# Mutating a nanobody against a HicB-like protein

Target, a HicB-like protein from Pasteurellaceae (possibly one domain of it): MATKQQPNIIYIDHYPAIVSYVPELKMFRGKFLNTTGYCDFIADSVVGLYQEGKISLDEYLADCRENGIVAFEQEKQKTFTLRYDETLSELVTQQAKARGISINHLIIEAIEQHLAQRL

Starting nanobody binder, numbered sequentially rather than by an antibody scheme: EVQLVESGGGLVQPGGSLRLSCAASGFTRPLFRRAWFRQAPGKEREFVAESVLFREPSYGASVVGRFTMSRDDSKNTVYLQMNSLRAEDTAVYYCAASRHSYRPSKYYYWGQGTLVTVSS

A model of the two together, with the target as the first chain:
């Protein structure tokens, strides 16, 4: 059964952090998700990851408060112009209409399905 | 006690190159941020370069394109490769470090400095 690889995520005070192994250091890196600045930590054990992550998070949040910085990014969308010929446009429009969804939604779904097959 | 020791300073001709080293010891927690600053006589300390673990290095505008910072974590040492040196690069160069990854605004550990003189 082919499955998507999920990153290793831990939670520290309800904030998610992604964990990865760093071969050069023979240690694990933690990185809090969606931060506006750097909020990283490193340890050689699971207990250490939670300890170091808590320290890093608390210091990061305090620094953000002291400097008036928003600690986490707001959800952001990317936009670009997609050009395609009239024949494809008609097919995309027909399928979106038949499913009761926007053309944007249909395209996003197609991209996601394609990436899931190749990753 | 955390100690930072710079080395590699000296006299060099304009257009020449020099490589500075900063060895760190006595720390019990990782030093996420390593940096170089410099201070010429009568001037304020100037940011030169910074390496943040897991991030791309950054450089001061006066040195970008000429200086390159690198790390050797197995020796707890950072390097500053200085190329195309100019007289205005003459200064005492200081190594700095922080345990924190979050911002470059504070460095808690500093070396004693190494003198670089660029002169004919």
């Amino acid at each position: 059964m082919a499955t998507k690889q999920q990153p290793n995520i831990i939670y520290i005070d309800h904030y998610p952090a992604i964990v990865s192994y760093v071969p050069e250091l023979k240690m694990f890196r933690g990185k809090f998700l969606n931060t506006t600045g750097y909020c990283d930590f490193i340890a050689d054990s699971v207990v250490g990851l939670y300890q170091e992550g808590k320290i890093s998070l608390d210091e990061y949040l305090a620094d953000c408060r002291e400097n008036g910085i928003v600690a986490f990014e707001q959800e952001k969308q990317k936009t670009f112009t997609l050009r395609y010929d009239e024949t494809l446009s008609e097919l995309v429009t027909q399928q979106a209409k038949a499913r009761g969804i926007s053309i944007n939604h249909l395209i996003i779904e197609a991209i996601e399905q394609h990436l899931a097959q190749r990753l | 006690e955390v100690q930072l020791v710079e080395s590699g300073g000296g006299l060099v001709q304009p257009g020449g190159s020099l490589r500075l080293s900063c060895a760190a010891s006595g720390f019990t927690r990782p030093l996420f941020r390593r940096a170089w600053f410099r201070q010429a006589p009568g001037k304020e300390r100037e940011f030169v370069a910074e390496s943040v673990l897991f991030r791309e290095p950054s450089y001061g505008a006066s040195v970008v394109g000429r200086f390159t910072m690198s790390r050797d974590d197995s020796k707890n040492t950072v390097y500053l490769q200085m190329n195309s040196l100019r007289a205005e690069d003459t200064a005492v160069y200081y190594c700095a470090a922080s345990r924190h990854s979050y911002r470059p605004s504070k460095y808690y550990y500093w070396g004693q400095g190494t003198l670089v003189t660029v002169s004919s």

All structures and outcomes here come from computation, not from experiment.

## R55G

Problem: Rate R55G in CDR2 for predicted binding: helps, hurts, or neutral?

Solution: It hurts, so the starting design stays. The binder's Arg55 packs against target Tyr38 and forms a salt bridge with Asp40, although it lies near the target's positively charged Arg29 and Lys31. The mutant cannot be placed reliably on the target. Glycine leaves nothing to pack with and may also loosen the loop.

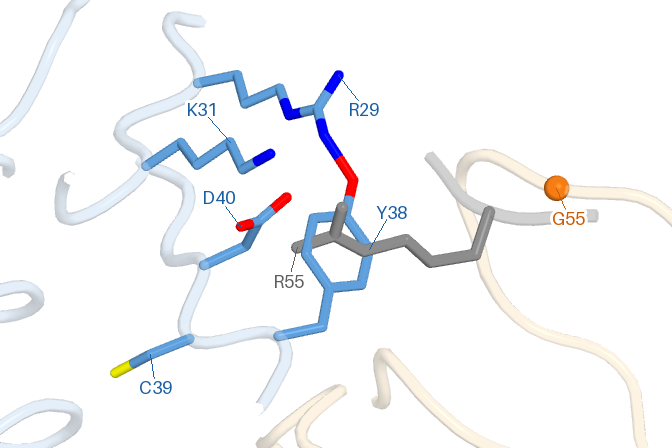
R55G near target Tyr38 and Asp40, with the old side chain gray, the new residue orange and target residues blue. In every panel, a dashed line is a polar contact in that particular model; the text counts only contacts that most of the models share.

## F32V

Problem: Suppose someone swaps in F32V in CDR1. Is that a predicted upgrade for binding?

Solution: No, a downgrade, and it is dropped. The binder's Phe32 lies against Asp40, Phe41 and Ile42 on a target strand. No dependable binding mode emerges with valine, which is hydrophobic but probably too short to cover that stretch.

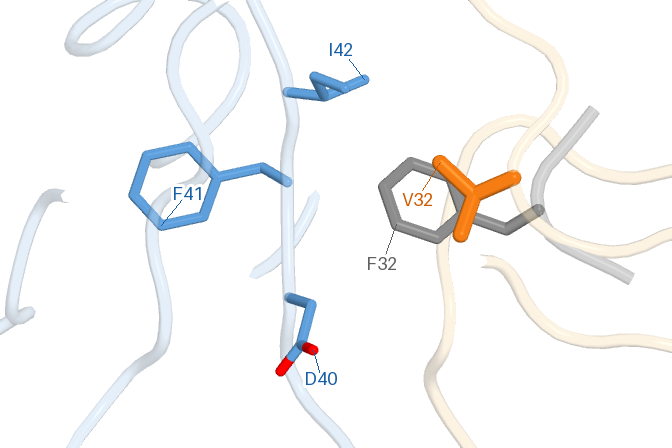
F32V beside target Asp40, Phe41 and Ile42.

## V52L and S101Y

Problem: Would V52L in CDR2, with S101Y in CDR3, help or hurt the modelled interaction?

Solution: Hurt, and neither is kept. The binder's Val52 rests on target Tyr38, while its Ser101 hydrogen-bonds to the backbone of target Asp40. The mutant's placement is uncertain. A tyrosine ring may crowd a spot where serine sits close to the target, but the paired mutations cannot be judged separately.

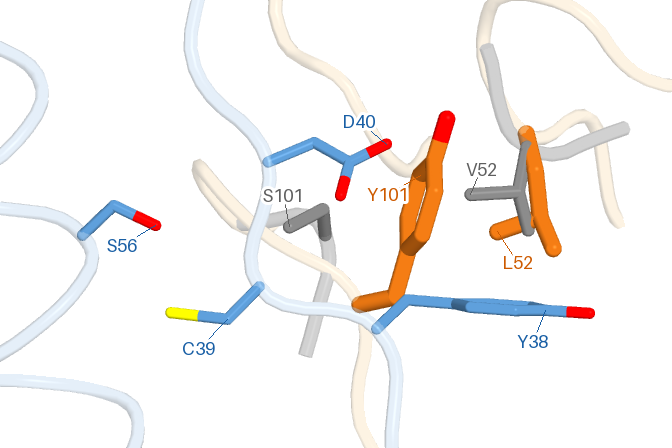
V52L and S101Y near target Tyr38, Cys39, Asp40 and Ser56.

## V52M and R55H

Problem: Are V52M and R55H, both in CDR2, likely to compromise the binder's predicted hold?

Solution: Unlikely; the hold stays about the same, and the starting design remains. The binder's Met52 and His55 both pack on target Tyr38, as their predecessors do. The salt bridge to target Asp40 disappears, but so does the like-charge encounter with target Arg29 and Lys31. These effects may cancel, and the contrast with glycine suggests that packing matters more than charge at position 55.

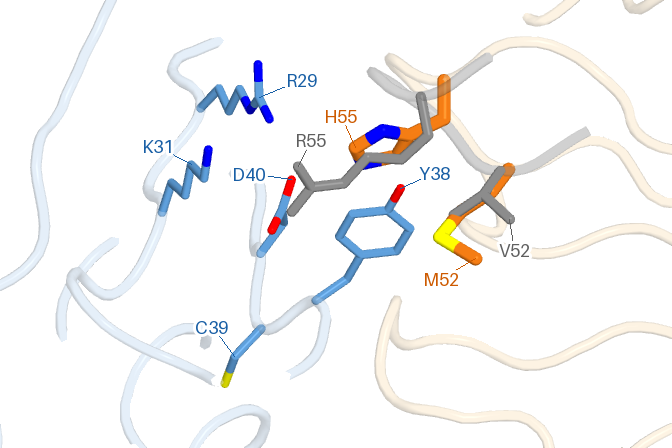
V52M and R55H near target Arg29, Lys31, Tyr38 and Asp40.

## L53E

Problem: How does L53E in CDR2 rate for predicted binding: helpful, harmful, or neutral?

Solution: Very harmful, so it is discarded. The binder's Leu53 only grazes target Leu25, Asp40 and Ile42, yet the mutant has no reliable docked position. Such light contacts do not explain so large a loss. Glutamate may be unwelcome beside hydrophobic residues and an aspartate, or leucine may support the loop's shape.

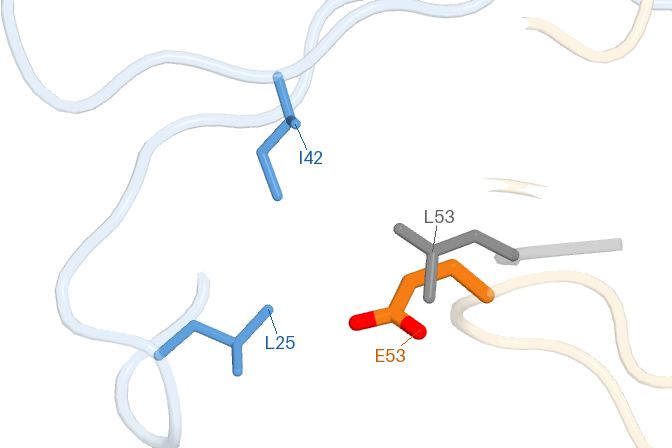
L53E near target Leu25 and Ile42.

## S101K

Problem: Suppose S101K goes into CDR3. Would the predicted binding get an upgrade?

Solution: No, a downgrade, and serine stays. The binder's Ser101 reaches the backbone of target Asp40 with a hydrogen bond, whereas the lysine mutant yields no trustworthy complex. A positive charge looks attractive near aspartate, but the long side chain probably cannot fit where the small one does.

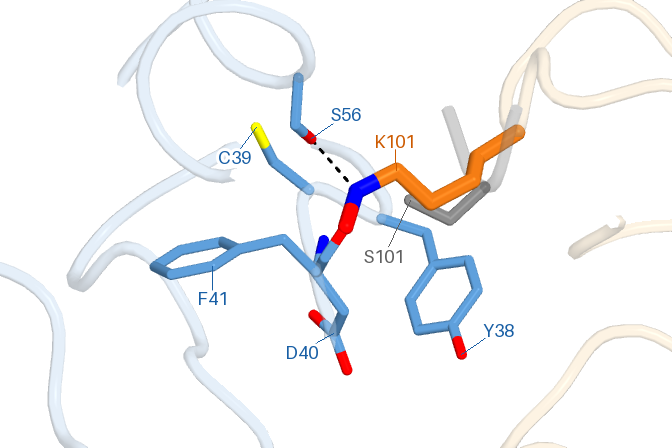
S101K near target Tyr38, Asp40, Phe41 and Ser56.

## S101R

Problem: Would S101R, at the same CDR3 position, help or hurt the predicted interaction?

Solution: Hurt, so it is not adopted. Arginine offers more hydrogen-bond donors than serine, but the model cannot settle on a placement, and no replacement for the bond to target Asp40 can be identified. Taken with lysine and tyrosine, this suggests that position 101 has little room.

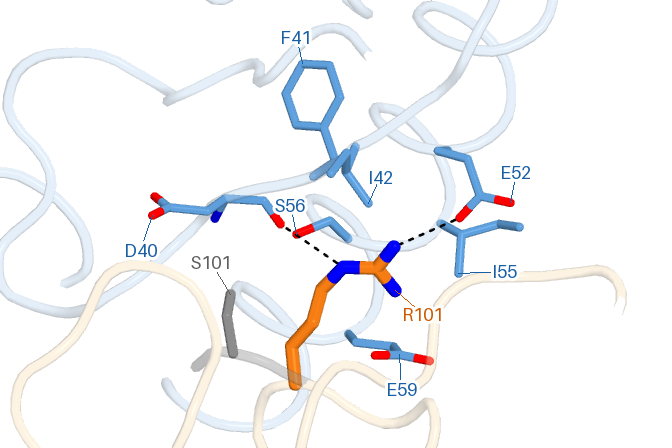
S101R near target Asp40, Phe41, Glu52 and Glu59.

## F54Y and R103K

Problem: Is F54Y in CDR2, with R103K in CDR3, expected to compromise the binder's hold?

Solution: Yes, it likely does, and both are dropped. The binder's Phe54 nestles against target Val22, Leu25, Arg29 and Ile42, and its Arg103 packs and forms a salt bridge with target Asp63. Both mutations look conservative, yet the mutant's binding mode is unresolved. Either could be responsible.

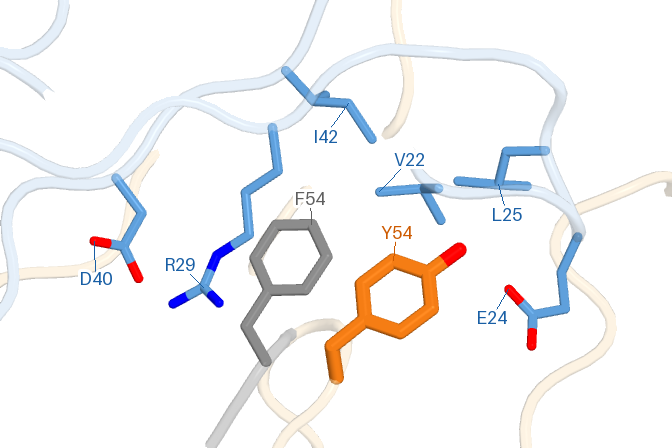
F54Y near target Val22, Leu25, Arg29 and Ile42.

## F54Y

Problem: Rate F54Y alone for modelled binding: helps, hurts, or neutral?

Solution: It hurts, so phenylalanine stays. Again no reliable complex forms, showing that this mutation suffices for a loss without R103K. Tyrosine adds just a hydroxyl, which may be too bulky or too polar for the largely hydrophobic patch around target Val22, Leu25 and Ile42.

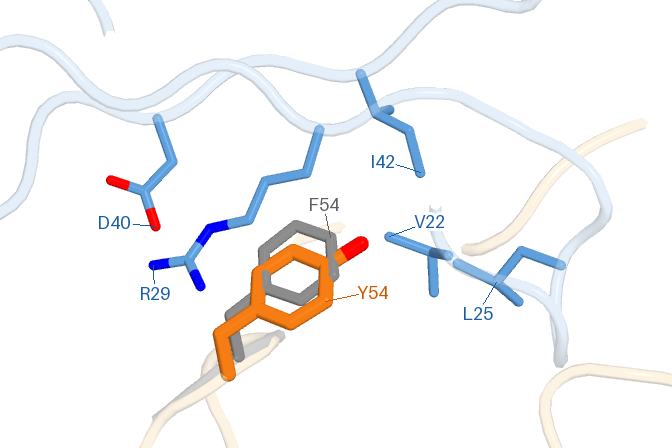
F54Y, with the mutant laid onto the earlier design's pose, near target Val22, Leu25, Arg29 and Ile42.

## F54W

Problem: Suppose someone tries F54W in CDR2. Is that an upgrade for predicted binding?

Solution: No, a downgrade, and it is set aside. Tryptophan could offer more surface to the target patch that the binder's Phe54 covers, but the mutant cannot be docked with confidence. Both larger aromatic residues fare worse, suggesting a close fit around phenylalanine.

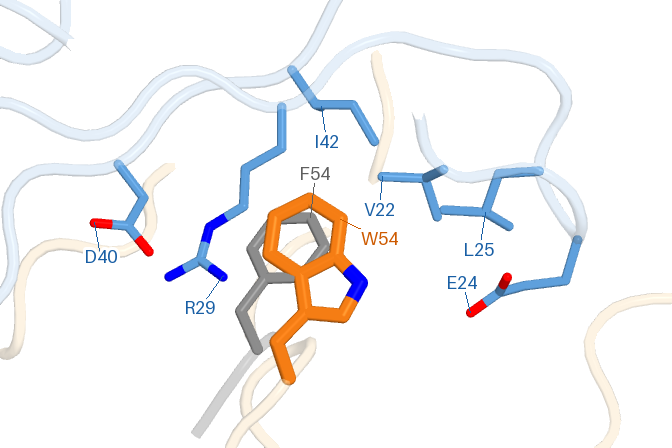
F54W near target Val22, Leu25, Arg29 and Ile42.

## R29H

Problem: Would R29H in the binder's CDR1 help or hurt the computed interaction?

Solution: Neither, really, so the starting design is still the best design so far. The binder's Arg29 forms a salt bridge with target Glu52 and packs on Ile55, while His29 rests on target Met27 instead. The binder's Arg99 takes over the salt bridge and its His100 picks up Ile55, but its Pro30 and Val52 lose their packing on target Ile42 and Tyr38, respectively. Gains and losses appear to balance.

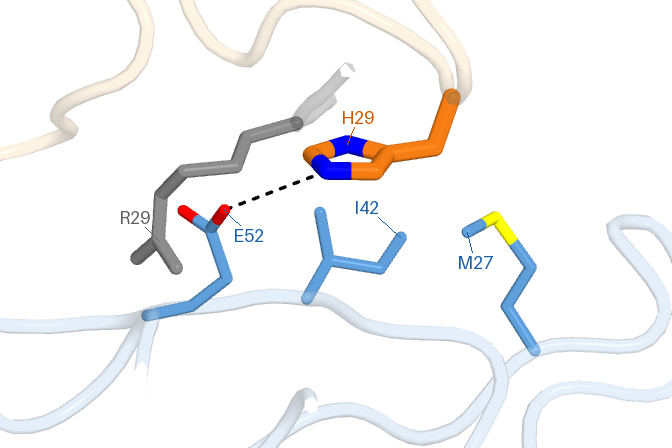
R29H, with the old binder laid onto the new pose, near target Met27, Ile42 and Glu52.

## H100R

Problem: Would H100R in CDR3 likely compromise the binder's predicted hold?

Solution: Unlikely; the hold is expected to tighten, and this mutant becomes the best design so far. The binder's His100 hydrogen-bonds to and packs on target Glu59. Arg100 forms salt bridges with both Glu52 and Glu59 and lies against Ile55 between them. Its length and charge seem well matched to this acidic face of a target helix.

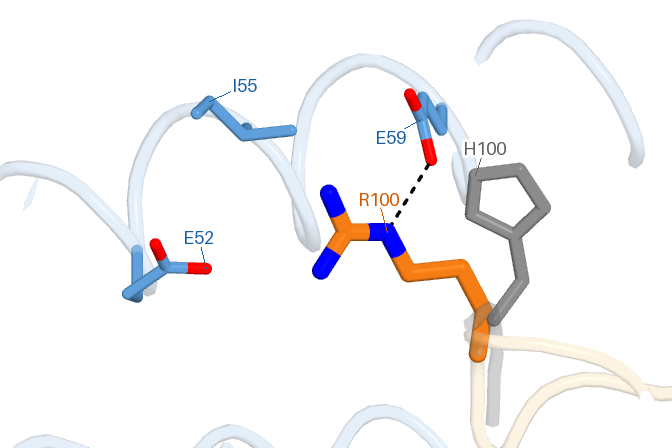
H100R beside target Glu52, Ile55 and Glu59.

## F32N

Problem: Rate F32N in CDR1, on the design carrying H100R: does it help predicted binding, hurt it, or leave it alone?

Solution: It hurts badly and is discarded. Replacing the ring that covers target Asp40, Phe41 and Ile42 leaves no credible binding mode. Asparagine is both small and polar. Together with valine, it suggests that this strand needs a broad hydrophobic partner.

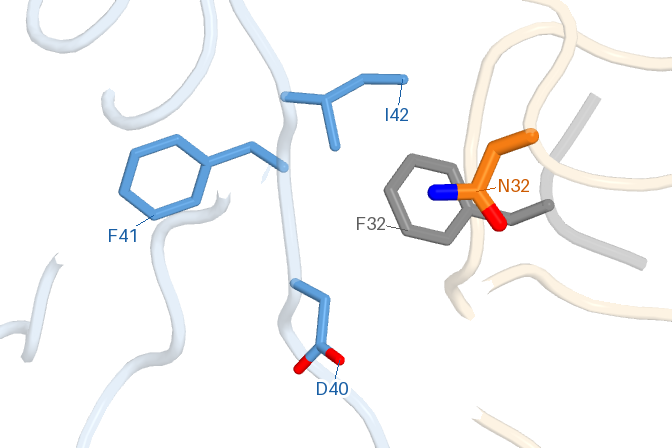
F32N beside target Asp40, Phe41 and Ile42.

## Y102H

Problem: Suppose Y102H is introduced in CDR3. Would that be a predicted upgrade?

Solution: Yes, an upgrade, and it joins H100R in the best design so far. Like Tyr102, the binder's His102 makes a backbone-to-backbone hydrogen bond with target Tyr38 and packs on Glu59, Tyr60 and Asp63. The unchanged contacts do not explain the gain, though a smaller polar ring may suit these acidic neighbors.

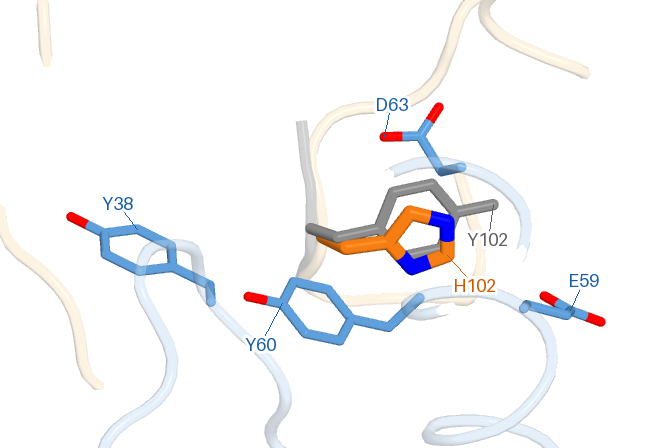
Y102H near target Tyr38, Glu59, Tyr60 and Asp63.

## R29F and L31P

Problem: Would R29F and L31P, both in the binder's CDR1, help or hurt the modelled interaction?

Solution: Help, and both are carried into the best design so far. Before the change, the binder's Arg29 packs on target Met27, Ala43 and Glu52, hydrogen-bonds to the Ile42 backbone and forms a salt bridge with Glu52. Phe29 gives up those polar bonds but extends the packing to Ile42 and Asp44. Binder position 31 makes no lasting target contact as either leucine or proline, while the binder's Ser101 gains a further hydrogen bond to target Asp40.

The ring may suit this partly hydrophobic surface, especially with the binder's Arg100 already pairing with Glu52, and proline may stiffen the loop. Neither mutation is tested alone, so the credit belongs to the pair.

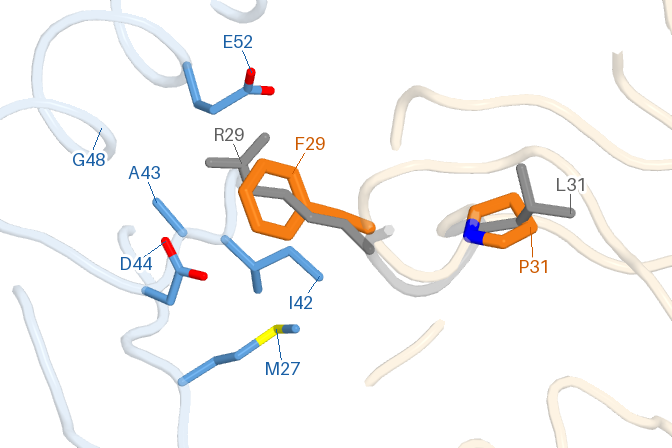
R29F and L31P near target Met27, Ile42, Ala43, Asp44 and Glu52.

## V52I

Problem: Is V52I in CDR2 likely to compromise the modelled hold on the target?

Solution: Unlikely; the hold is about the same, and valine stays. The binder's Ile52 packs on target Tyr38 just as Val52 does. The extra carbon finds no new partner, which fits the earlier hint from methionine that this position tolerates some hydrophobic variation.

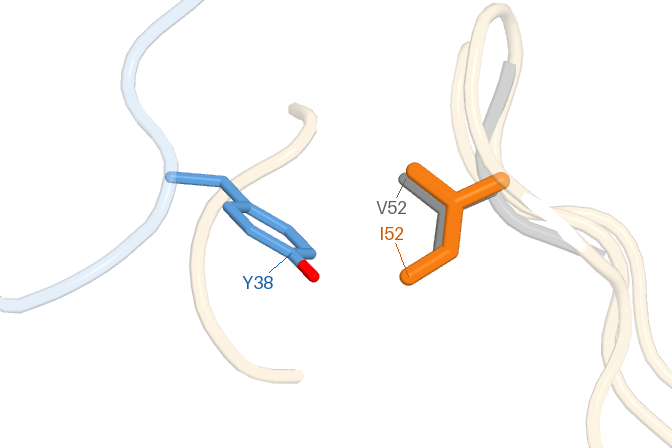
V52I beside target Tyr38.

## P104S

Problem: Rate P104S in CDR3 for predicted binding: helps, hurts, or neutral?

Solution: Neutral, so it is not carried forward. The binder's Pro104 has no persistent contact with the target, and Ser104 merely brushes target Asp63, Asn67 and Ile69. Meanwhile the binder's Arg100 loses its packing on target Ile55. These modest shifts at the interface seem to add up to little.

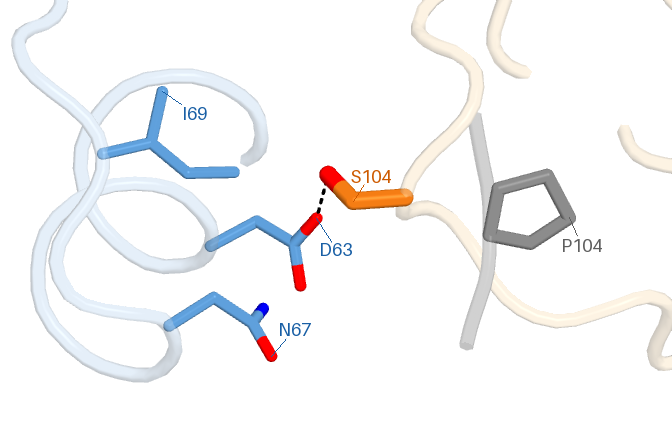
P104S near target Asp63, Asn67 and Ile69.

## S105I

Problem: Suppose someone swaps in S105I in CDR3. Is that an upgrade for computed binding?

Solution: No, a downgrade, and it is dropped. Neither serine nor isoleucine here stays in touch with the target, but the binder's Ser101 loses its added hydrogen bond to target Asp40. The effect is probably indirect, with the branched side chain altering the shape of CDR3.

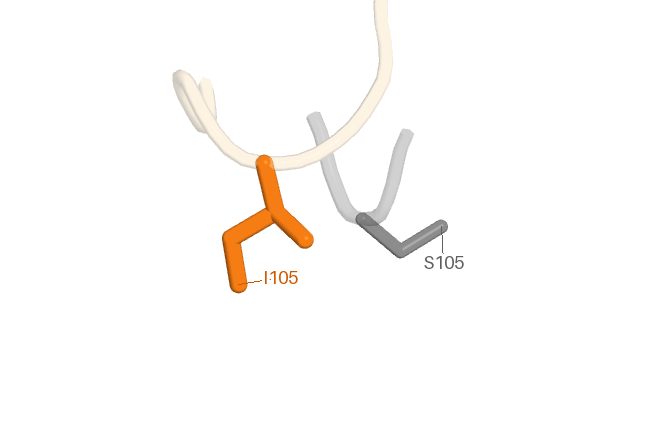
S105I, with no target residue close enough to be drawn.

## The overall best design

The overall best carries R29F, L31P, H100R and Y102H. Its predicted binding is far better than that of the starting design, and its interface is modelled with confidence.

Final sequence: EVQLVESGGGLVQPGGSLRLSCAASGFTFPPFRRAWFRQAPGKEREFVAESVLFREPSYGASVVGRFTMSRDDSKNTVYLQMNSLRAEDTAVYYCAASRRSHRPSKYYYWGQGTLVTVSS

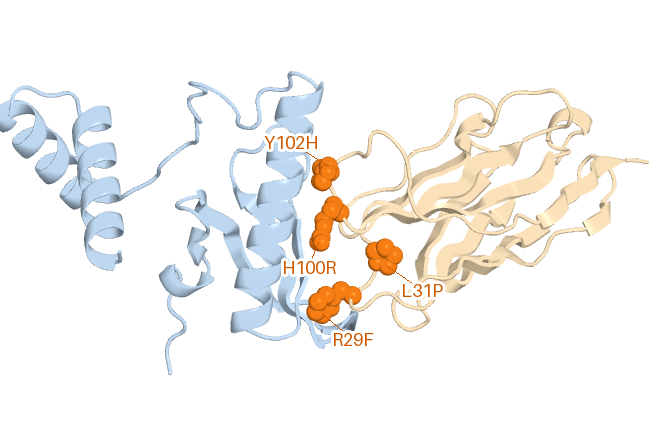
The whole final complex, with the target pale blue, the binder pale orange and side chains that differ from the start shown as orange spheres.

## What this target wants from a binder

The predictions favor hydrophobic cover around target Ile42, supplied by the binder's Phe29, Pro30, Phe32 and Phe54. Phenylalanine beats the smaller residues tried at position 32 and the larger rings tried at 54, while Phe29 is supported only together with Pro31. Target Tyr38 is met by a hydrophobic side chain at binder position 52, where valine and isoleucine fare alike, and by a side chain large enough to pack at 55.

In CDR3, the predictions favor arginine at 100 to span target Glu52 and Glu59, a small serine at 101 to hydrogen-bond with target Asp40, and histidine at 102 against target Glu59, Tyr60 and Asp63.

They argue against glycine at binder position 55, bulky residues at 101 and, most strongly, asparagine at 32 or glutamate at 53. Isoleucine at 105 is also disfavored, so even positions that stay off the target deserve care.